# Fitting a minibinder to a bacterial N-acetyltransferase domain

How can a small protein cover a greasy patch without clashing with the charges around it? This site on a bacterial N-acetyltransferase domain-containing protein sets proline, isoleucine and phenylalanine beside acidic side chains and arginines. Burying the nonpolar groups is generally favorable, whereas stripping water from a charge is costly unless a partner compensates.

Target sequence: MHIRRFEPRDYDAVVNVILPIQRDEFGFDVTVDHQPDLRIIPEFYQRDLGDFWVAEADGKIVGTIGLVDIGDGLAALRKMFVAAEWRGREHGIAAKLLGLLLATARERGIRAAYLGTTDRFLAAHRFYEKNGFAEVARSDLPASFPVVFIDTKFYVHRLDA

Starting minibinder, 63 residues: NPTPEELKFQKELKKELKEQYKKLGMDEYIDFVFEVLSSVRYTMEEFERLARKIVEQTAKEKQ

Here is the predicted structure of the unmutated complex.
Amino acid sequence: MHIRRFEPRDYDAVVNVILPIQRDEFGFDVTVDHQPDLRIIPEFYQRDLGDFWVAEADGKIVGTIGLVDIGDGLAALRKMFVAAEWRGREHGIAAKLLGLLLATARERGIRAAYLGTTDRFLAAHRFYEKNGFAEVARSDLPASFPVVFIDTKFYVHRLDA
Amino acid sequence: NPTPEELKFQKELKKELKEQYKKLGMDEYIDFVFEVLSSVRYTMEEFERLARKIVEQTAKEKQ
Repeated sequence: MHIRRFEPRDYDAVVNVILPIQRDEFGFDVTVDHQPDLRIIPEFYQRDLGDFWVAEADGKIVGTIGLVDIGDGLAALRKMFVAAEWRGREHGIAAKLLGLLLATARERGIRAAYLGTTDRFLAAHRFYEKNGFAEVARSDLPASFPVVFIDTKFYVHRLDA
Repeated sequence: NPTPEELKFQKELKKELKEQYKKLGMDEYIDFVFEVLSSVRYTMEEFERLARKIVEQTAKEKQ
């Protein structure tokens, strides 16, 4: 297993990791059309200070994470997904993806990374808190932060300390 | 903060796309695409290219 930057040949594989998790595990009635950022990953994520990474195992994409430069030294973390059979401490893929994102963001001069999540993802809340994220109120989000209507909790990781 | 020129450009482009795809019922989707693209700082040329790309791909899938 290794982590690398997204390349355009990965478009279908990325969607095939993300959509089944959103639809089958979390019960959201969504398609790629509800996520136009996934149609323009280089121009949305891999722009300015942002990026998009994939975890590759056995020639397959098994995990994703994206960093969006939302201006003024601030960023949003989105599209954190790991295929169910590749989850857990044995592989540590989620932690490795997050670690690379945070290290890259700090290296590139991002001062803070924000994320939104839903109460359906209770394991994600604990995961982010263990990794240095602190809860913030919706009213404390940057104006440029892309709020998704299903998000009910928001977090920040400060990177300029 | 978008300039008045940028706001006018986006408003005119949005109106054009809604008219172009009027028969497919894409008005709310086009509004949503413009909201998503506003999360990132694009030039007016980039914004137009990406908005057209996304809307066109979705329109093809509906036809």

Every structure and change in binding described here comes from computation, and none has been measured.

The binder initially meets the target through helix 2, helix 3 and the loop between them. Each mutant is made from, and compared with, the best design so far, called the incumbent.

## V to L at position 40

The binder's loop residue V40 rests against target F44. What does leucine do here?

Prediction: The modelled interface deteriorates sharply, and valine stays. No reliable bound arrangement emerges, so the longer side chain may be hard to accommodate in the starting design.

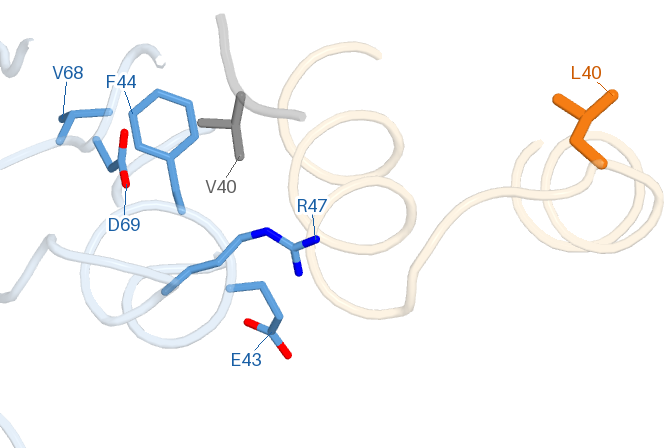
V to L at position 40, overlaid on the earlier pose, with the old side chain gray, the new one orange and target residues, including F44 and V68, blue. The close-ups each come from a single predicted structure, whose polar contacts are dashed; only those that persist from model to model count as bonds in the text.

## T to S at position 58

T58, in binder helix 3, hydrogen-bonds to target D33. How does serine compare?

Prediction: The modelled interface holds level, so the incumbent stands. Serine keeps the bond, suggesting that threonine's methyl group is dispensable. Among other shifts, binder K62 gains a salt bridge to target D33.

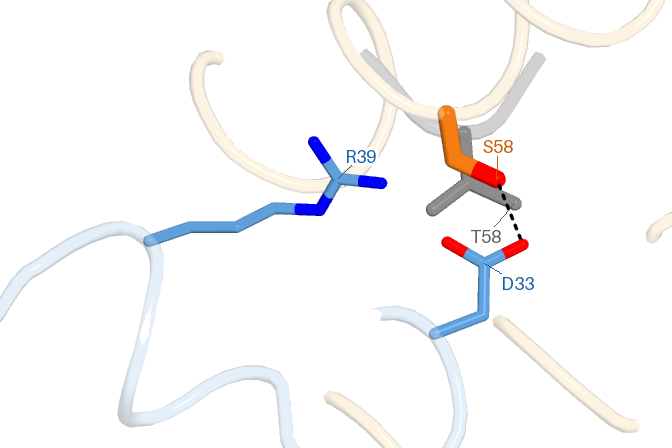
T to S at position 58, with target D33 and R39.

## L to F at position 37, S to R at 39, R to F at 49

Binder S39 lies against target F44 and P146, while binder L37 and R49 only graze target I40 and E43, respectively. What follows from replacing all three?

Prediction: The modelled interface deteriorates badly, and the mutant is dropped. It cannot be placed with confidence. Added bulk on helix 2 could crowd the target, but no replacement can be singled out.

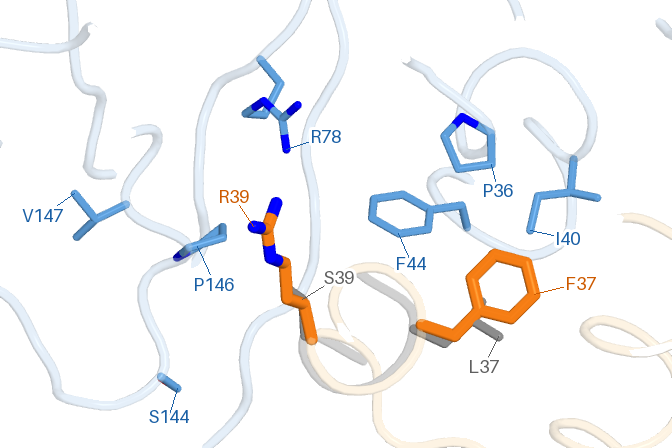
S to R at position 39 and L to F at 37, near target I40, F44 and P146.

## R to E at position 41, R to K at 49, I to V at 54

Binder R41 hydrogen-bonds through its backbone to target R47, binder R49 brushes target E43, and binder I54 covers target P36 and I40. How do these replacements fare together?

Prediction: The modelled interface deteriorates, and none is kept. The backbone bond survives, K49 has no steady partner, and V54 touches target P36, R39 and I40. Valine may fill the space less well, though the contacts give no clear cause.

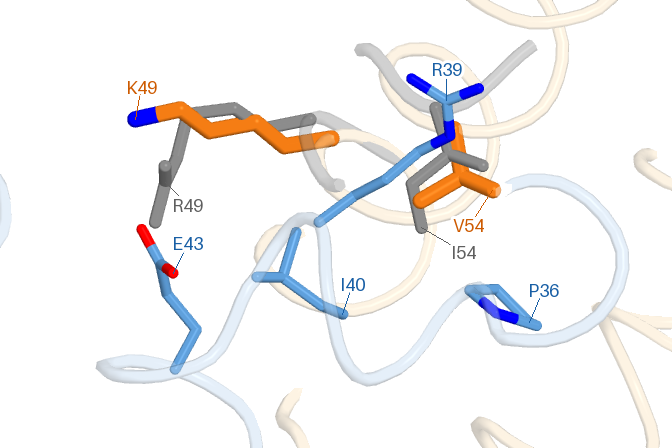
I to V at position 54 and R to K at 49, with target P36, R39, I40 and E43.

## E to Y at position 61

E61, in binder helix 3, forms a salt bridge with target R39 but sits near the like charge of target D33. What if it becomes tyrosine?

Prediction: Little changes in the modelled interface, and glutamate remains. Tyrosine only skims those residues, while binder T58 gains a hydrogen bond to target R39. Lost attraction and relieved repulsion may roughly cancel.

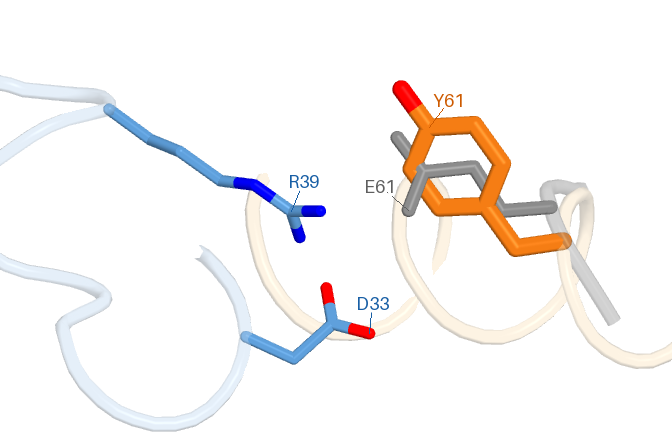
E to Y at position 61, beside target D33 and R39.

## F to Y at position 32, E to D at 46, E to L at 61

F32, in binder helix 2, leans on target H34 and P36. Binder E46 and E61 pair with target R47 and R39, respectively. What does this combination do?

Prediction: The modelled interface deteriorates greatly, leaving the incumbent in place. Y32 still meets target P36 and hydrogen-bonds to the backbone of H34, but the shorter D46 and uncharged L61 lose their salt bridges. Those losses together may be responsible.

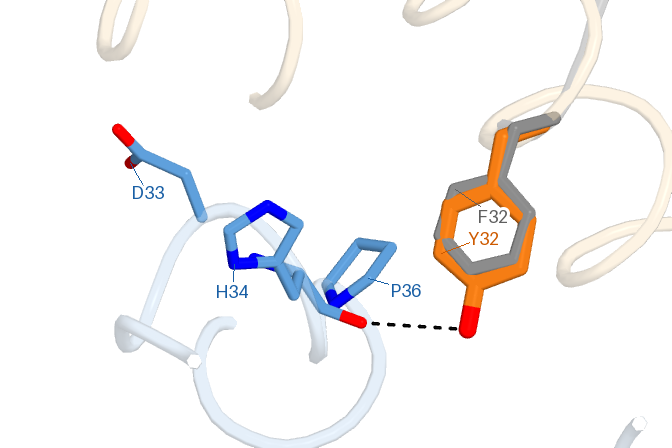
F to Y at position 32, with target D33, H34 and P36.

## Y to E at position 29, R to W at 41, T to K at 58

Binder Y29 and T58 hydrogen-bond to target D33, and the backbone of binder R41 bonds to target R47. What happens when all three change?

Prediction: The modelled interface deteriorates steeply, and the set is discarded. Without a dependable model of the complex, contacts cannot show whether the new charges or the bulky tryptophan are at fault.

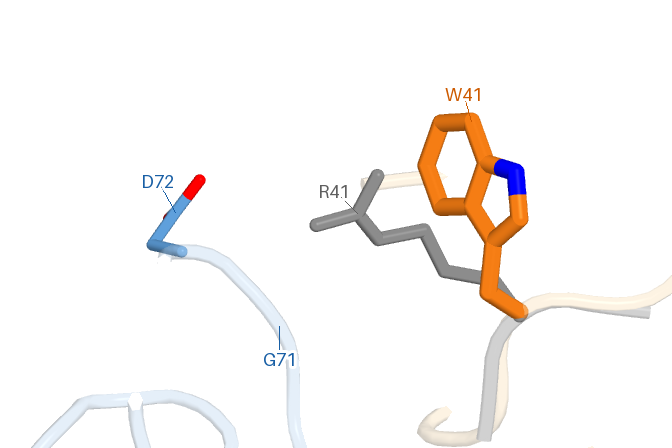
R to W at position 41, overlaid on the earlier pose, near target G71 and D72.

## K to Y at position 53

K53, in binder helix 3, lies along target I40. How does an aromatic ring fare there?

Prediction: Lysine stays, because the modelled interface deteriorates severely. The mutant finds no convincing placement, perhaps because a rigid ring cannot follow the surface as lysine's flexible chain does.

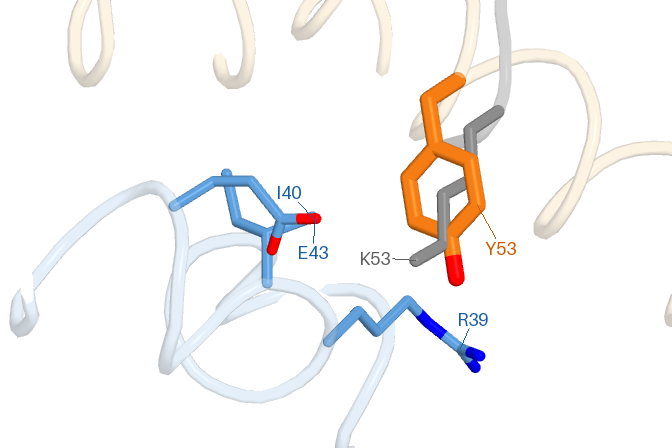
K to Y at position 53, with target R39, I40 and E43.

## Y to E at position 29

Y29, in binder helix 2, rests on target D33 and hydrogen-bonds to its backbone. What does glutamate do on its own?

Prediction: The modelled interface improves, and this mutant becomes the incumbent. E29 still touches target D33, but the closeness of like charges hardly explains a gain. The benefit may come from settling elsewhere: binder V33 now meets target P36, binder V36 reaches target D37, and binder K53 trades target I40 for a salt bridge with E43. Binder T58 loses its hydrogen bond.

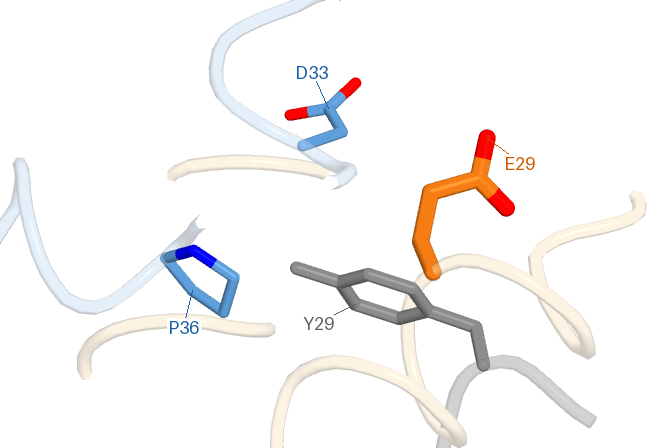
Y to E at position 29, beside target D33 and P36.

## F to M at position 32, L to P at 50, Q to N at 57

Binder F32 contacts target H34 and P36, binder L50 covers target I40 and E43, and binder Q57 touches target R39. How does this trio of replacements fare?

Prediction: The modelled interface deteriorates heavily, and nothing carries forward. No trustworthy complex emerges. Proline, which lacks the backbone hydrogen a helix needs, plausibly disrupts helix 3, although it is not tested alone.

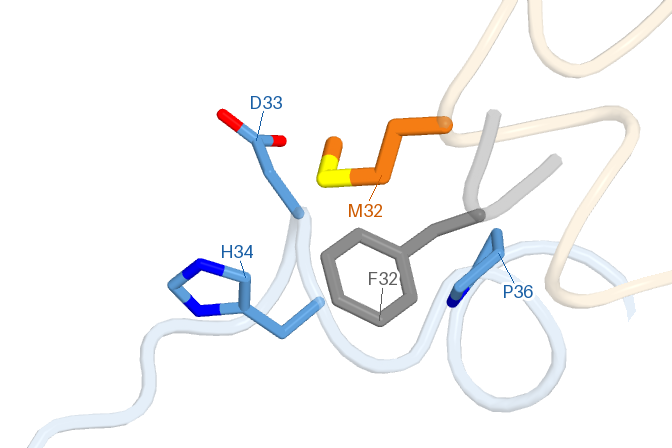
F to M at position 32, with target D33, H34 and P36.

## E to L at position 29, V to I at 36, Y to F at 42

Binder E29 touches target D33, and binder V36 nestles among target P36, D37 and F44. Binder Y42 lies against target E43 and R47, hydrogen-bonding to the backbone of E43. What do more hydrophobic residues bring?

Prediction: The incumbent survives, as the modelled interface deteriorates drastically. The mutant's placement is uncertain. Isoleucine might overfill its space, and phenylalanine lacks tyrosine's bonding hydroxyl, but the effects cannot be separated.

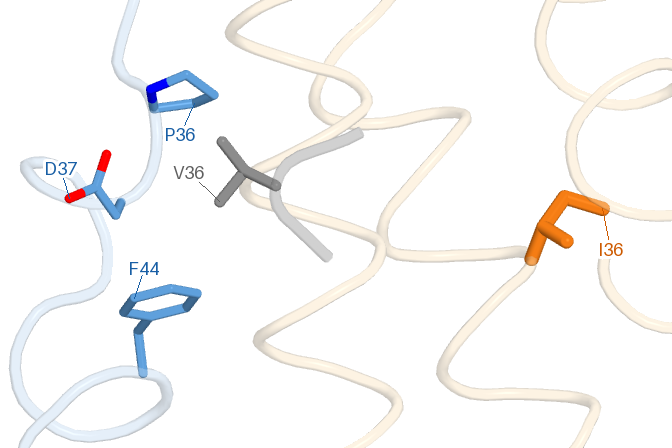
V to I at position 36, overlaid on the earlier pose, among target P36, D37 and F44.

## F to Y at position 32

Binder F32 sits against target H34 and P36. What does adding a hydroxyl do by itself?

Prediction: The modelled interface is essentially unchanged, and the replacement is not adopted. Tyrosine covers the same residues, suggesting that the shared ring does the work.

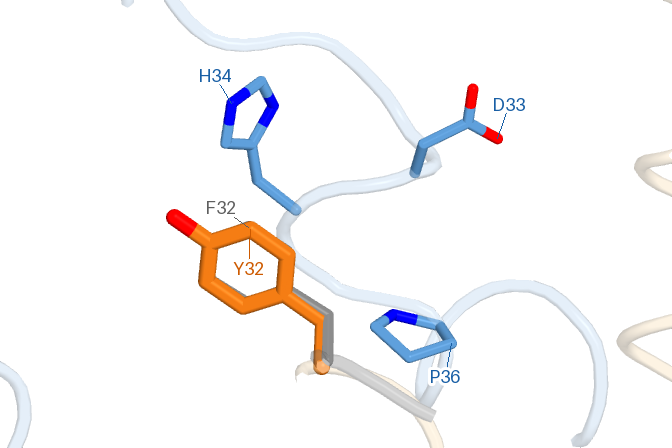
F to Y at position 32, near target D33, H34 and P36.

## E to K at position 28

E28, in binder helix 2, scarcely reaches target H34. Does reversing its charge matter?

Prediction: The modelled interface stays about the same, and the incumbent is retained. Lysine makes no lasting target contact, so this position is probably too peripheral to count for much.

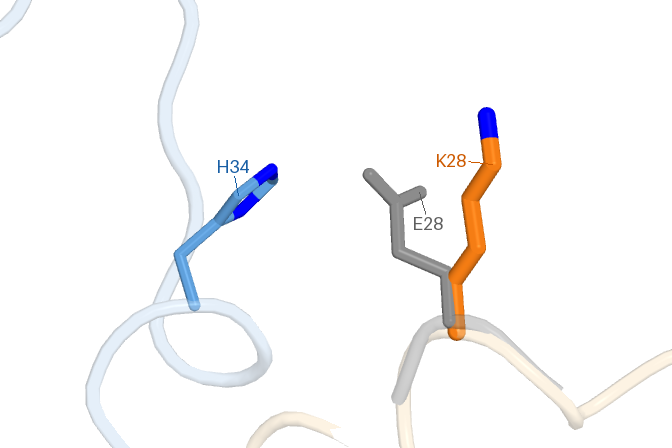
E to K at position 28, with target H34.

## E to K at position 28, F to Y at 32, V to L at 40

Binder E28 grazes target H34, binder F32 covers target H34 and P36, and binder V40 now touches target F44 and R47. How do three familiar replacements behave together?

Prediction: The modelled interface improves, and all three join E29 in the new incumbent. K28 has no steady contact, and Y32 keeps the ring's partners. L40 spans target F44 and V68, while binder S39 lets go of target F44 and P146.

Leucine's reach to nonpolar V68 may help. Yet it fares very poorly alone in the starting design, so any benefit seems to depend on E29, K28 or Y32.

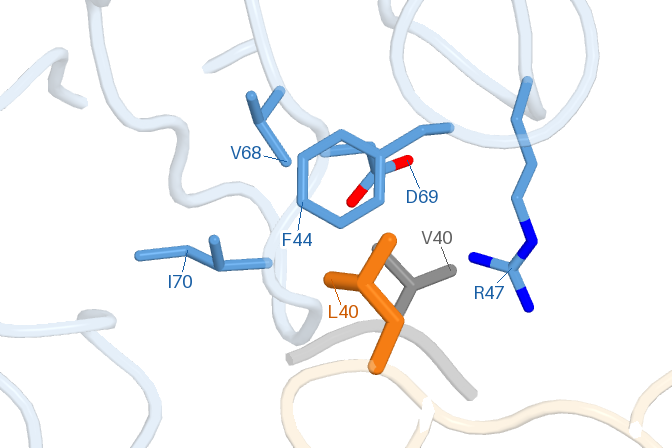
V to L at position 40, with target F44, R47 and V68.

## E to R at position 46, R to K at 49, L to M at 50

In binder helix 3, E46 now lacks a steady partner, R49 skims target E43, and L50 covers target I40 and E43. What comes of replacing them?

Prediction: The modelled interface deteriorates sharply, and the mutant is set aside. M50 keeps leucine's contacts, and K49 holds none. R46 pairs with target D48 but approaches the positive R47, and binder R41 and Y42 lose their hydrogen bonds. Repulsion may be unsettling the loop.

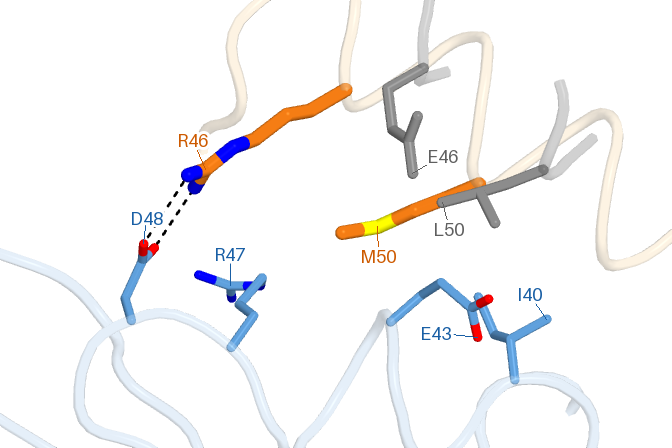
L to M at position 50 and E to R at 46, with target I40, E43, R47 and D48.

## E to R at position 29, Y to F at 32, E to F at 61

Binder E29 touches target D33, binder Y32 covers target H34 and P36, and binder E61 pairs with target R39. What happens without these acids and the hydroxyl?

Prediction: By a wide margin, the modelled interface deteriorates, and the incumbent stays. Arginine might seem a natural partner for target D33, but no credible bound arrangement appears, and the cause remains unresolved.

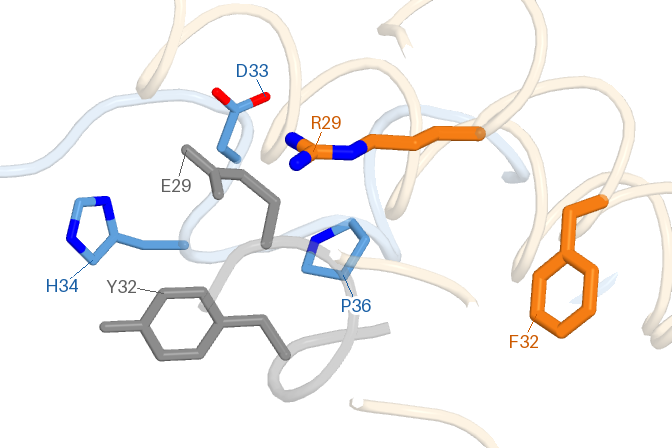
Y to F at position 32 and E to R at 29, overlaid on the earlier pose, near target D33, H34 and P36.

## Y to W at position 42, I to T at 54, E to I at 61

Binder Y42 bonds to the backbone of target E43 and leans on R47. Binder I54 covers target P36 and I40, and binder E61 pairs with target R39. How does this set compare?

Prediction: The modelled interface deteriorates greatly, so the set is rejected. W42 meets target F44 and R47 without the hydrogen bond, T54 and I61 make only glancing contact, and binder L50 loses target I40. A loosened helix 3 probably outweighs a new hydrogen bond from binder Y32 to target H34.

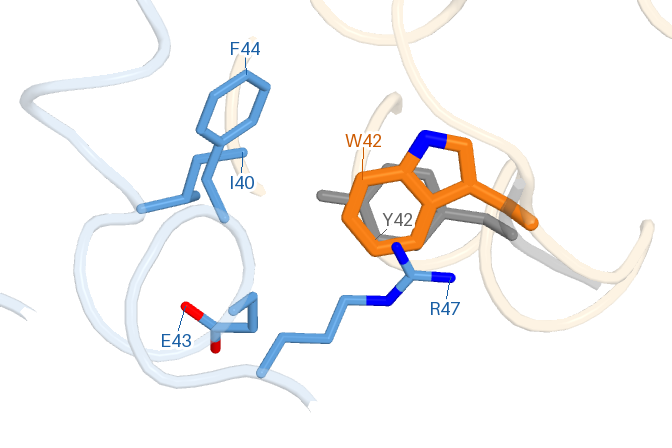
Y to W at position 42, with target E43, F44 and R47.

## L to I at position 40

Binder L40 touches target F44 and V68. Does moving its branch point matter?

Prediction: The modelled interface holds about steady, and leucine remains. Isoleucine keeps target F44 but misses V68, which suggests that reaching V68 is not essential.

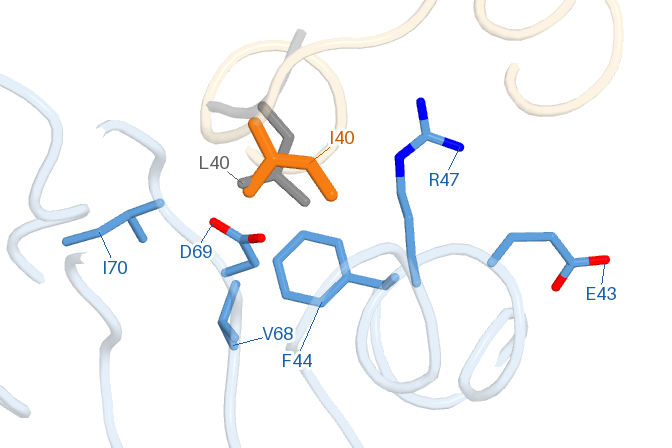
L to I at position 40, near target F44, R47 and V68.

## R to I at position 49

Binder R49 makes only slight contact with target E43. What does a nonpolar residue do here?

Prediction: There is no appreciable change in the modelled interface, and arginine stays. Isoleucine finds no steady partner, consistent with a position that contributes little.

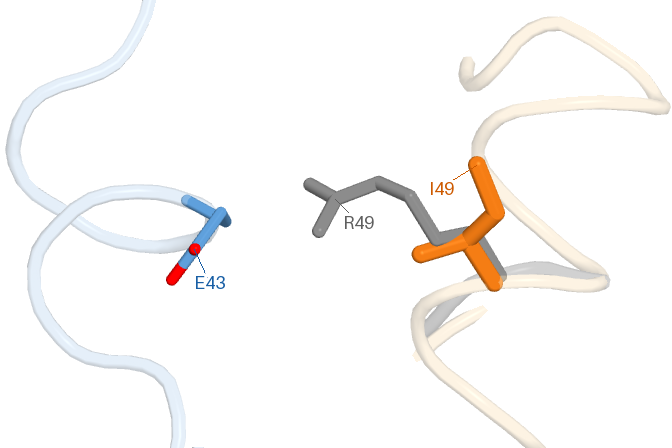
R to I at position 49, with target E43.

## What does this target want from a binder?

The best design carries E to K at position 28, Y to E at 29, F to Y at 32 and V to L at 40. Its modelled interface improves greatly over the start and is predicted with confidence.

Final sequence: NPTPEELKFQKELKKELKEQYKKLGMDKEIDYVFEVLSSLRYTMEEFERLARKIVEQTAKEKQ

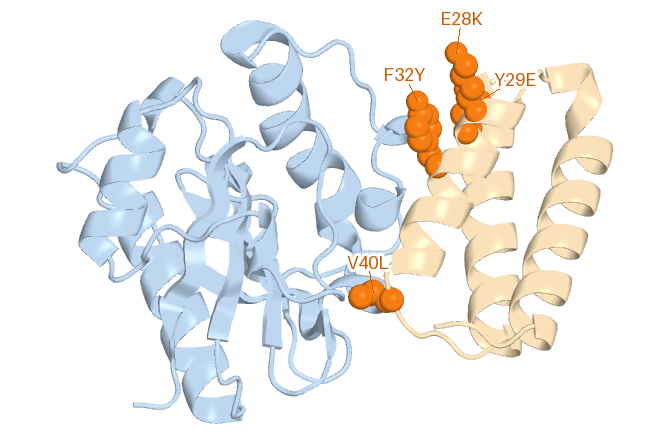
The final complex, with the target pale blue, the binder pale orange and side chains that differ from the start as orange spheres.

The predictions favor nonpolar cover for target P36, I40 and F44. The binder supplies it with an aromatic ring at position 32, valines at 33 and 36, leucine or isoleucine at 40, L50 and I54. The preference at 40 depends on the surrounding sequence.

Around this core, they favor keeping the binder's loop hydrogen bonds, from the R41 backbone to target R47 and from Y42 to the backbone of target E43. A flexible lysine at binder position 53 suits target I40 and E43. Glutamate is preferred to tyrosine at position 29 despite the nearby target D33, while positions 28, 49, 58 and 61 tolerate the single replacements tried.

The predictions argue against tyrosine at binder position 53. Less certainly, because these replacements come in groups, they also discourage proline within helix 3, smaller residues at 54, loss of the hydroxyl at 42, added bulk at 37 and 39, and a positive charge at 46 beside target R47.